# Designing a nanobody against DNA polymerase III subunit chi

The target is subunit chi of DNA polymerase III, the enzyme that copies bacterial chromosomes. This version comes from an unclassified member of the Nitrosomonadales, and the sequence may cover just one domain.

Target sequence: MTNIQFIFNVSDKQDLIYQIIVSSFKKNRASLTLFDNKELMNNLSGMLWRNDKASFLPHLTNQSSAINKICLSDYEVKLMDDILINTTNKKIEGFGRYLKLYELVGLDEYERSNARERYTFYKDCGYKLDAIEHSQIIL

The site spans strands (F6, F8, A131, E133), helices (E109, R112, A115, R116, Y119, S135, Q136) and loops (N9, S11, L107), mixing aromatic, aliphatic, polar and charged side chains. The binder is a 114-residue nanobody, numbered sequentially rather than by an antibody scheme.

Starting sequence: QVQLVESGGGLVQAGGSLRLSCAASGSTFGSYVVGWYRQAPGKQRELVAAINSNGRTYYADSVKGRFTLSRDNAKNTVYLQMNSLKPEDTAVYYCNVMSWEDYWGQGTQVTVSS

Co-folded model of the target and the binder:
């Protein structure tokens, strides 16, 4: 059953997403990050290809493969598993096939309110979940 | 339950300054982010500035360079120094303890006349 972690008060989603992807990659886990706009996705893609924090991290955008461990997409793609990183304001229909779901919540009031609705939904369904402030997270 | 008391609002001429205060009672801010939001008539409430327990700050682009948020943990109080005020800064300003469940003050009116 999917383990769900809300991380809230995230002021820099780009940096947090990068840290989750790197941590997951080091543990040999596949990850899919879902975006609700292309600007953040493109910025993160550039960050993964640059050699400014370790090495190049090969990834696919808006598609998946059995070989690539990292996928960035603005829609759900098939054949991804292990880790789902939701950066959108939407509930992801296919979330239940993943081992771990990260729900990233910024500082905006609407975003926080919307995230609490998803939290309540998961809790009412009986998923193991927790909400932790970004400054307290250990990856 | 946290109770929040905002103060320092008022009427000021454009280019002037105000200092808002938010003091917590009944409990401490703890390790949570404390934010200032504002709501102008007919607009959605928007985040203006936030500060975490380590003193790291966030500012909306519209107030960067003009507003400074600081935290006095000994007094369990946060301060929003507002300089170079503009008529578009006119709003009710709300203090918020940004736990998983938000805790809001009643707000303090800031009016900037031209």
């Amino acid at each position: 059953m999917t383990n769900i972690q809300f991380i809230f008060n995230v002021s820099d989603k780009q940096d947090l997403i990068y840290q989750i992807i790197v941590s997951s990659f080091k543990k040999n886990r596949a990850s899919l990050t879902l975006f609700d706009n292309k600007e953040l996705m493109n910025n993160l893609s550039g960050m993964l290809w640059r050699n400014d924090k370790a090495s190049f991290l090969p990834h696919l955008t808006n598609q998946s493969s059995a070989i690539n461990k990292i996928c960035l997409s603005d829609y759900e793609v098939k054949l991804m598993d292990d880790i789902l990183i939701n950066t959108t304001n939407k509930k992801i229909e296919g979330f239940g096939r993943y081992l771990k779901l990260y729900e990233l919540v910024g500082l905006d009031e609407y975003e926080r309110s919307n995230a609490r609705e998803r939290y309540t939904f998961y809790k009412d369904c009986g998923y193991k979940l927790d909400a932790i402030e970004h400054s307290q997270i250990i990856l | 339950q946290v109770q929040l008391v905002e103060s320092g609002g008022g009427l000021v001429q454009a280019g002037g300054s105000l200092r808002l205060s938010c003091a917590a009672s009944g409990s401490t801010f703890g390790s949570y982010v404390v934010g200032w939001y504002r709501q102008a008539p007919g607009k959605q409430r928007e985040l203006v500035a936030a500060i975490n327990s380590n003193g790291r700050t966030y500012y909306a682009d519209s107030v960067k360079g003009r507003f400074t948020l600081s935290r006095d943990n000994a007094k369990n109080t946060v301060y929003l120094q507002m300089n170079s005020l503009k008529p578009e800064d006119t709003a009710v300003y709300y203090c918020n303890v940004m736990s998983w469940e938000d805790y809001w003050g009643q707000g303090t009116q800031v009016t900037v006349s031209s």

Every structure and outcome here is computed, and none has been tested at the bench. Each variant is built on the best design so far, called the parent, and compared with it. The starting nanobody has no reliably modelled position on the target.

## CDR3 and CDR1

Does predicted binding rise after S99->F in the binder's CDR3?

Prediction: No, it falls. Neither the serine nor the much bulkier phenylalanine gives a trustworthy pose, so there are no contacts to explain the drop. The starting design remains the parent.

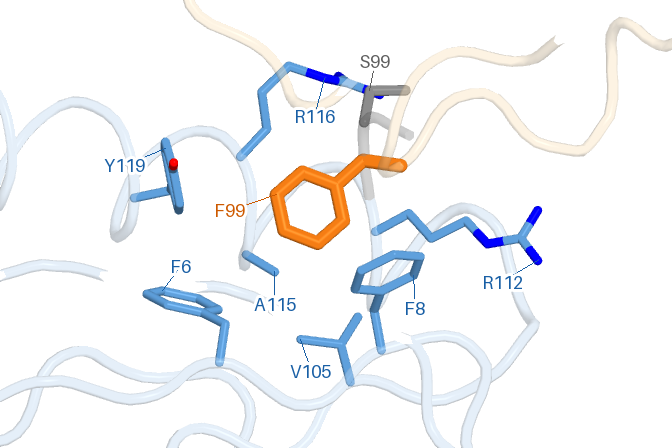
S99->F near target F6, F8, R112, R116 and Y119, with the old binder laid onto the new pose; in close-ups the old side chain is gray, the new one orange and the target's residues blue. Here and below, any dashes link polar atoms that lie close in one sampled model; some don't hold up in repeat predictions, and the text doesn't count them.

Can you say whether E101->P, also in CDR3, raises predicted binding?

Prediction: It does, by a large margin. The nanobody now settles into a definite pose, although P101 itself only grazes target R116. Proline restricts the backbone, so it may hold the loop in a shape that suits the site. This variant becomes the parent.

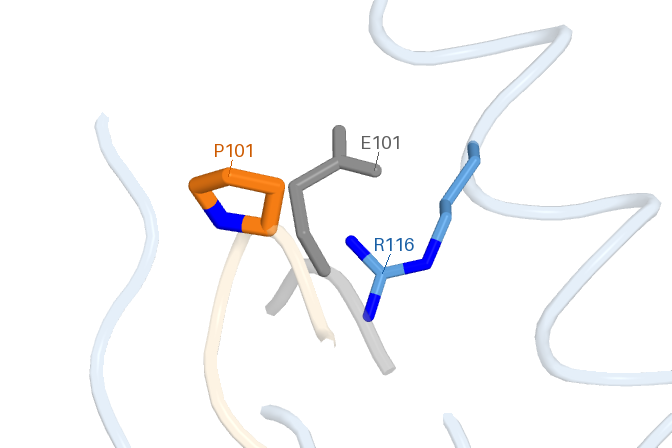
E101->P beside target R116.

Does S31->K in CDR1 favour binding in the model, or disfavour it?

Prediction: It strongly disfavours it. The parent's S31 has no lasting contact with the target, yet with lysine there the pose becomes unreliable. The contacts do not explain this, and the mutation is dropped.

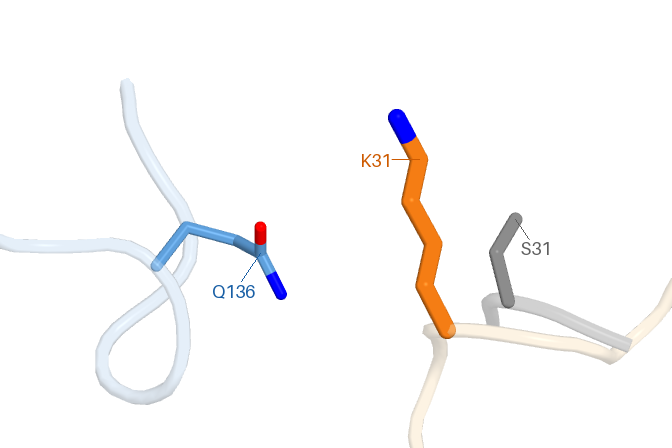
S31->K near target Q136.

Is the effect of W100->V, in CDR3, on predicted affinity positive, negative or null?

Prediction: Strongly negative. The parent's W100 rests against target F6, F8, A115, R116, Y119 and A131, a largely nonpolar patch spanning strands and helix. With valine, no dependable pose remains. Valine is also hydrophobic, but probably far too small to cover the surface that the broad indole ring does. Tryptophan stays.

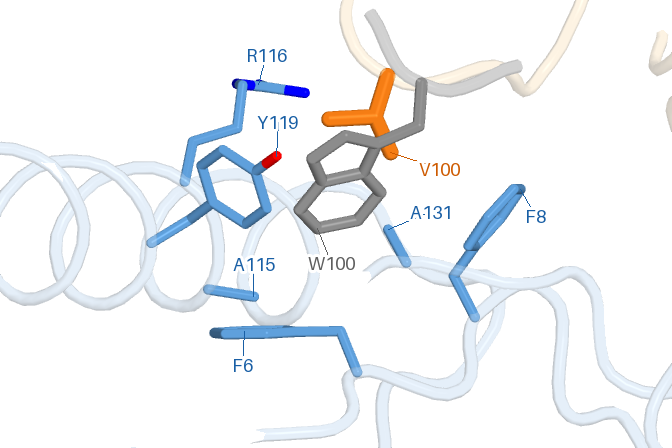
W100->V among target F6, F8, A115, R116, Y119 and A131.

Is V33->I/W100->Y, changing CDR1 and CDR3 together, a predicted upgrade?

Prediction: No, a large downgrade. In the parent, V33 brushes target N9 and E133 while W100 covers the nonpolar patch; the variant cannot be placed with confidence. Tyrosine is aromatic but smaller than tryptophan and carries a polar hydroxyl, so it may fit that patch poorly. Isoleucine could share the blame, since the mutations arrive together. Neither is kept.

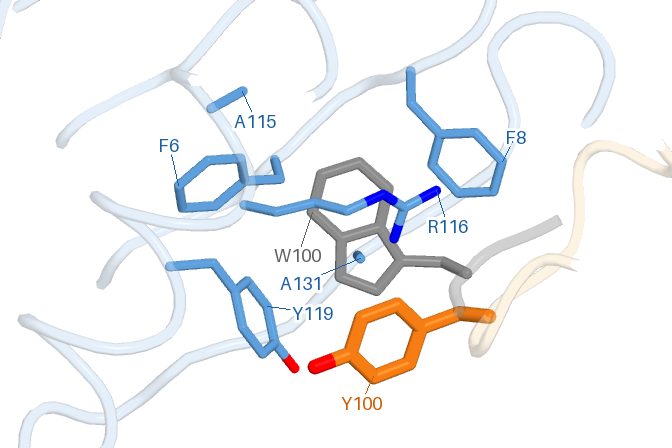
W100->Y among target F6, F8, A115, R116, Y119 and A131, with the variant laid onto the earlier design's pose.

## CDR2 and CDR1

Does predicted binding rise after R56->K/Y58->V in CDR2?

Prediction: Yes, it rises. Binder position 56 stays positively charged and makes no persistent contact either way. Y58 lies against target L107, whereas V58 only skims L107 and S11. A smaller side chain may let the nanobody seat more comfortably, but lighter contact does not itself explain a gain, and neither mutation can be credited alone. Both pass into the new parent.

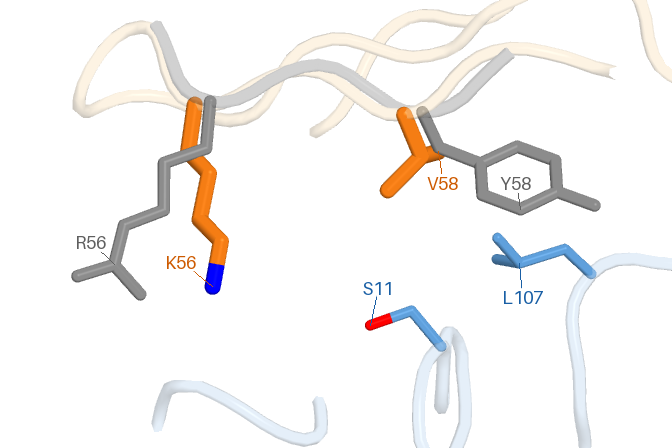
R56->K/Y58->V with target S11 and L107.

Can you say whether V33->M in CDR1 raises predicted binding?

Prediction: It does. In this parent, V33 sits against target E133. M33 reaches target N9 and L107 and forms a backbone hydrogen bond to E133, while the neighbouring binder residue Y32 gains contact with target F8. Methionine's long, flexible, nonpolar side chain plausibly reaches surface that a short, branched one cannot. This variant becomes the parent.

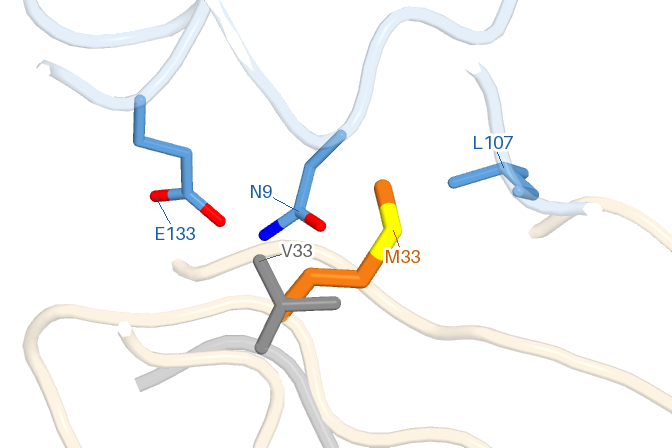
V33->M with target N9, L107 and E133.

Does S31->K/V58->I, in CDR1 and CDR2, favour modelled binding or disfavour it?

Prediction: Neither, it seems. Binder residue 31 now makes a backbone hydrogen bond to target Q136, whether it is serine or lysine. I58 presses on target S11, where V58 only skims S11 and L107, but the pair brings no net benefit. The parent stands.

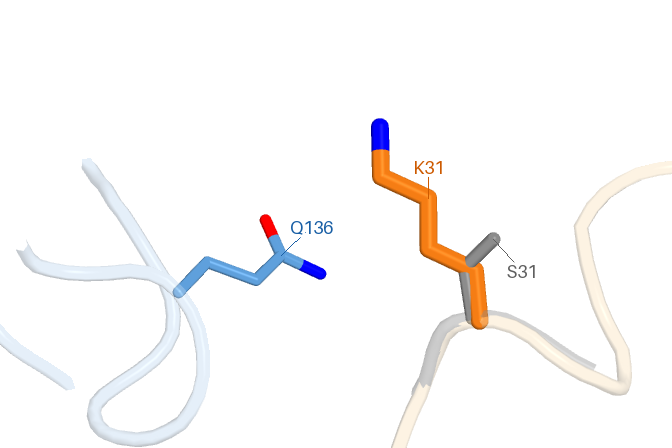
S31->K beside target Q136.

Is the effect of N52->T, in CDR2, on predicted affinity positive, negative or null?

Prediction: Null, or nearly so. Neither asparagine nor threonine holds a contact with the target, so exchanging these small polar residues probably leaves the interface as it is. N52 stays.

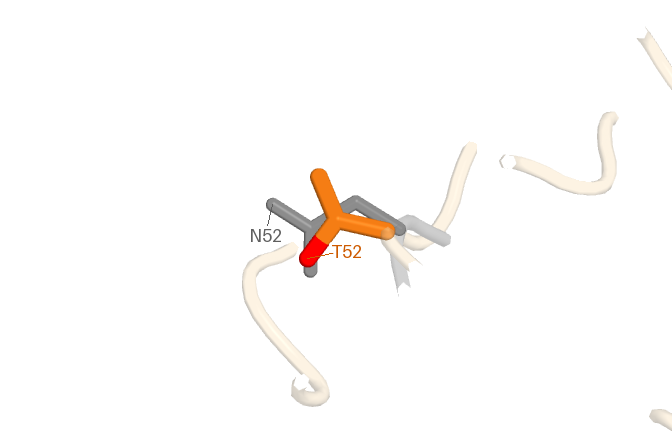
N52->T, with no target residue close enough to be drawn.

## CDR3 and the neighbouring loops

Is P101->F in CDR3 a predicted upgrade?

Prediction: No, a downgrade. F101 lies against target R116, which proline only grazes. The binder's M98 also gains contact with target L107, and its W100 gains a backbone hydrogen bond to R116, but its Y32 loses target F8. That loss, or the loss of proline's rigidity, may outweigh the additions: more contacts need not mean a better design. Proline stays.

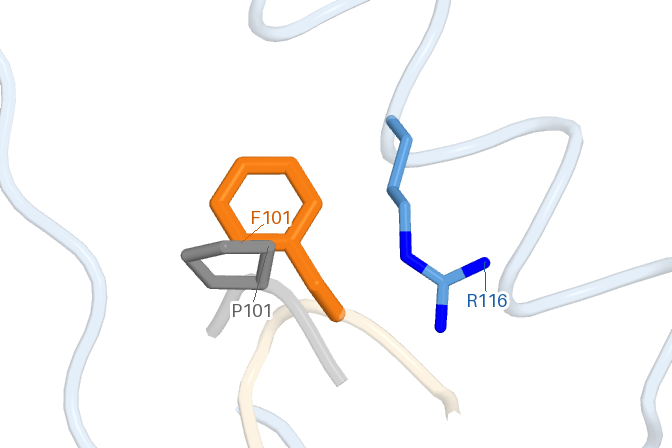
P101->F beside target R116.

Does predicted binding rise after G30->S in CDR1?

Prediction: No, it stays about flat. Neither residue engages the target consistently, and the loop apparently tolerates a small side chain in place of glycine. The parent is unchanged.

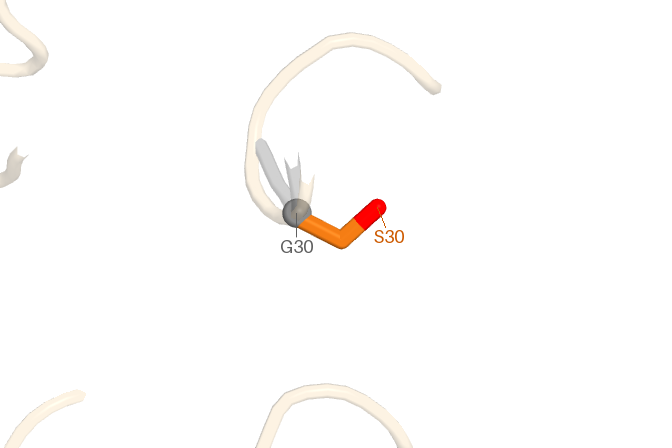
G30->S, with no target residue near enough to be drawn.

Can you say whether M98->A in CDR3 raises predicted binding?

Prediction: It doesn't; it lowers it. M98 makes a backbone hydrogen bond to target N9 and also nestles against N9 and R112. Alanine keeps the hydrogen bond but loses the packing, which suggests that the methionine side chain contributes by filling this space. M98 is retained.

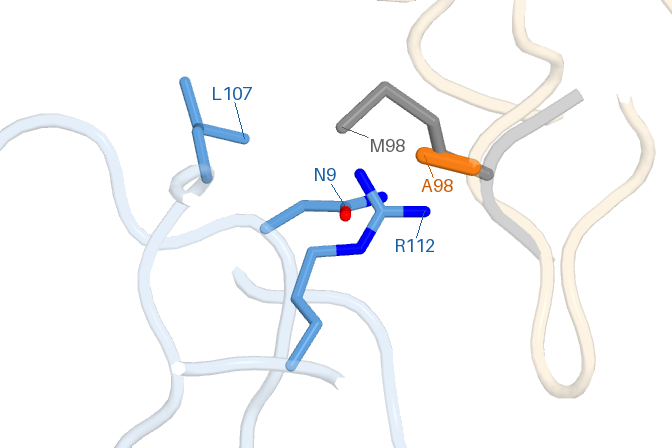
M98->A with target N9, L107 and R112.

Does S31->K alone, on the present parent, favour modelled binding or disfavour it?

Prediction: Neither, it seems. The backbone hydrogen bond to target Q136 survives, as it can when the side chain is not involved. The same mutation is very costly in the earlier parent, which lacks the changes at 33, 56 and 58. Perhaps that pose is more easily upset; in any case, a mutation's effect depends on its background. Serine stays.

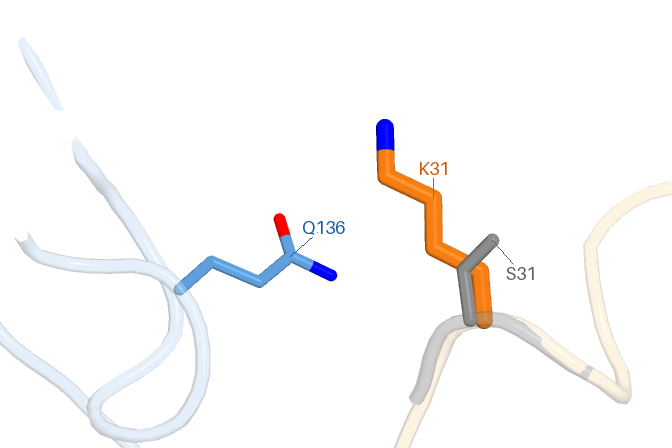
S31->K with target Q136.

Is the effect of S31->K/S99->T, in CDR1 and CDR3, on predicted affinity positive, negative or null?

Prediction: Essentially null. K31 keeps the backbone bond to target Q136, and T99 brushes target F8 and R116 just as serine does. The binder's W100 picks up contact with target V105, without evident benefit. Threonine adds only a methyl group, which the site seems to accommodate. Neither mutation is carried forward.

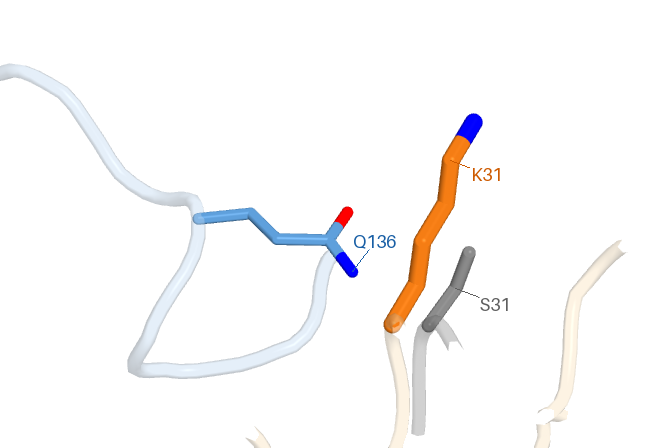
S31->K next to target Q136.

Is S53->A in CDR2 a predicted upgrade?

Prediction: No, more of a sidegrade. S53 makes glancing contact with target S135, and alanine loses it. The serine hydroxyl therefore appears to contribute little, and the parent is kept.

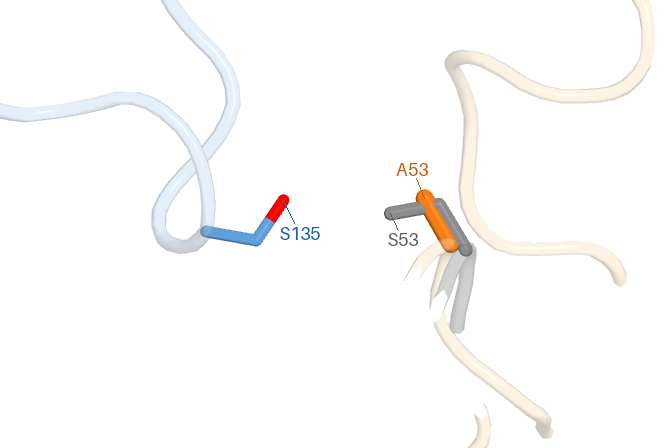
S53->A near target S135.

## The whole interface

The best design carries V33->M/R56->K/Y58->V/E101->P. It is predicted to bind far better than the start, with a confidently modelled interface.

Final sequence: QVQLVESGGGLVQAGGSLRLSCAASGSTFGSYMVGWYRQAPGKQRELVAAINSNGKTVYADSVKGRFTLSRDNAKNTVYLQMNSLKPEDTAVYYCNVMSWPDYWGQGTQVTVSS

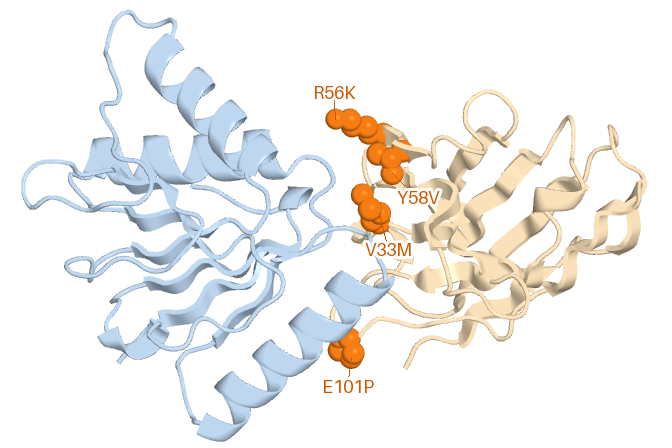
The final complex, with the target pale blue, the binder pale orange and side chains that differ from the start as orange spheres.

What, then, does this target want? In CDR3, the predictions favour tryptophan at 100 to cover the target's patch around F6, F8 and Y119, and proline at 101, probably to shape the loop. They favour long, flexible, nonpolar side chains at binder positions 33 and 98, with M33 against target N9 and L107 and M98 against N9 and R112. The binder's Y32 adds an aromatic ring against target F8 and E133. In CDR2, K56 and V58 are favoured as a pair.

Other modelled contacts come from positions that are never varied, so their importance is untested. The binder's D102 forms salt bridges with target R112 and R116, and its N96 and Y37 hydrogen bond to R112. From the framework, Y37 also bonds to the backbone of target L107, L47 rests against L107, and R45 and W104 meet target E109, with R45 forming a salt bridge.

The predictions argue against shrinking the binder's W100 or M98, against glutamate or phenylalanine at 101 and, on the starting design at least, against phenylalanine at 99. Small substitutions at 30, 52 and 53 make little computed difference, and lysine at 31 is neutral at best.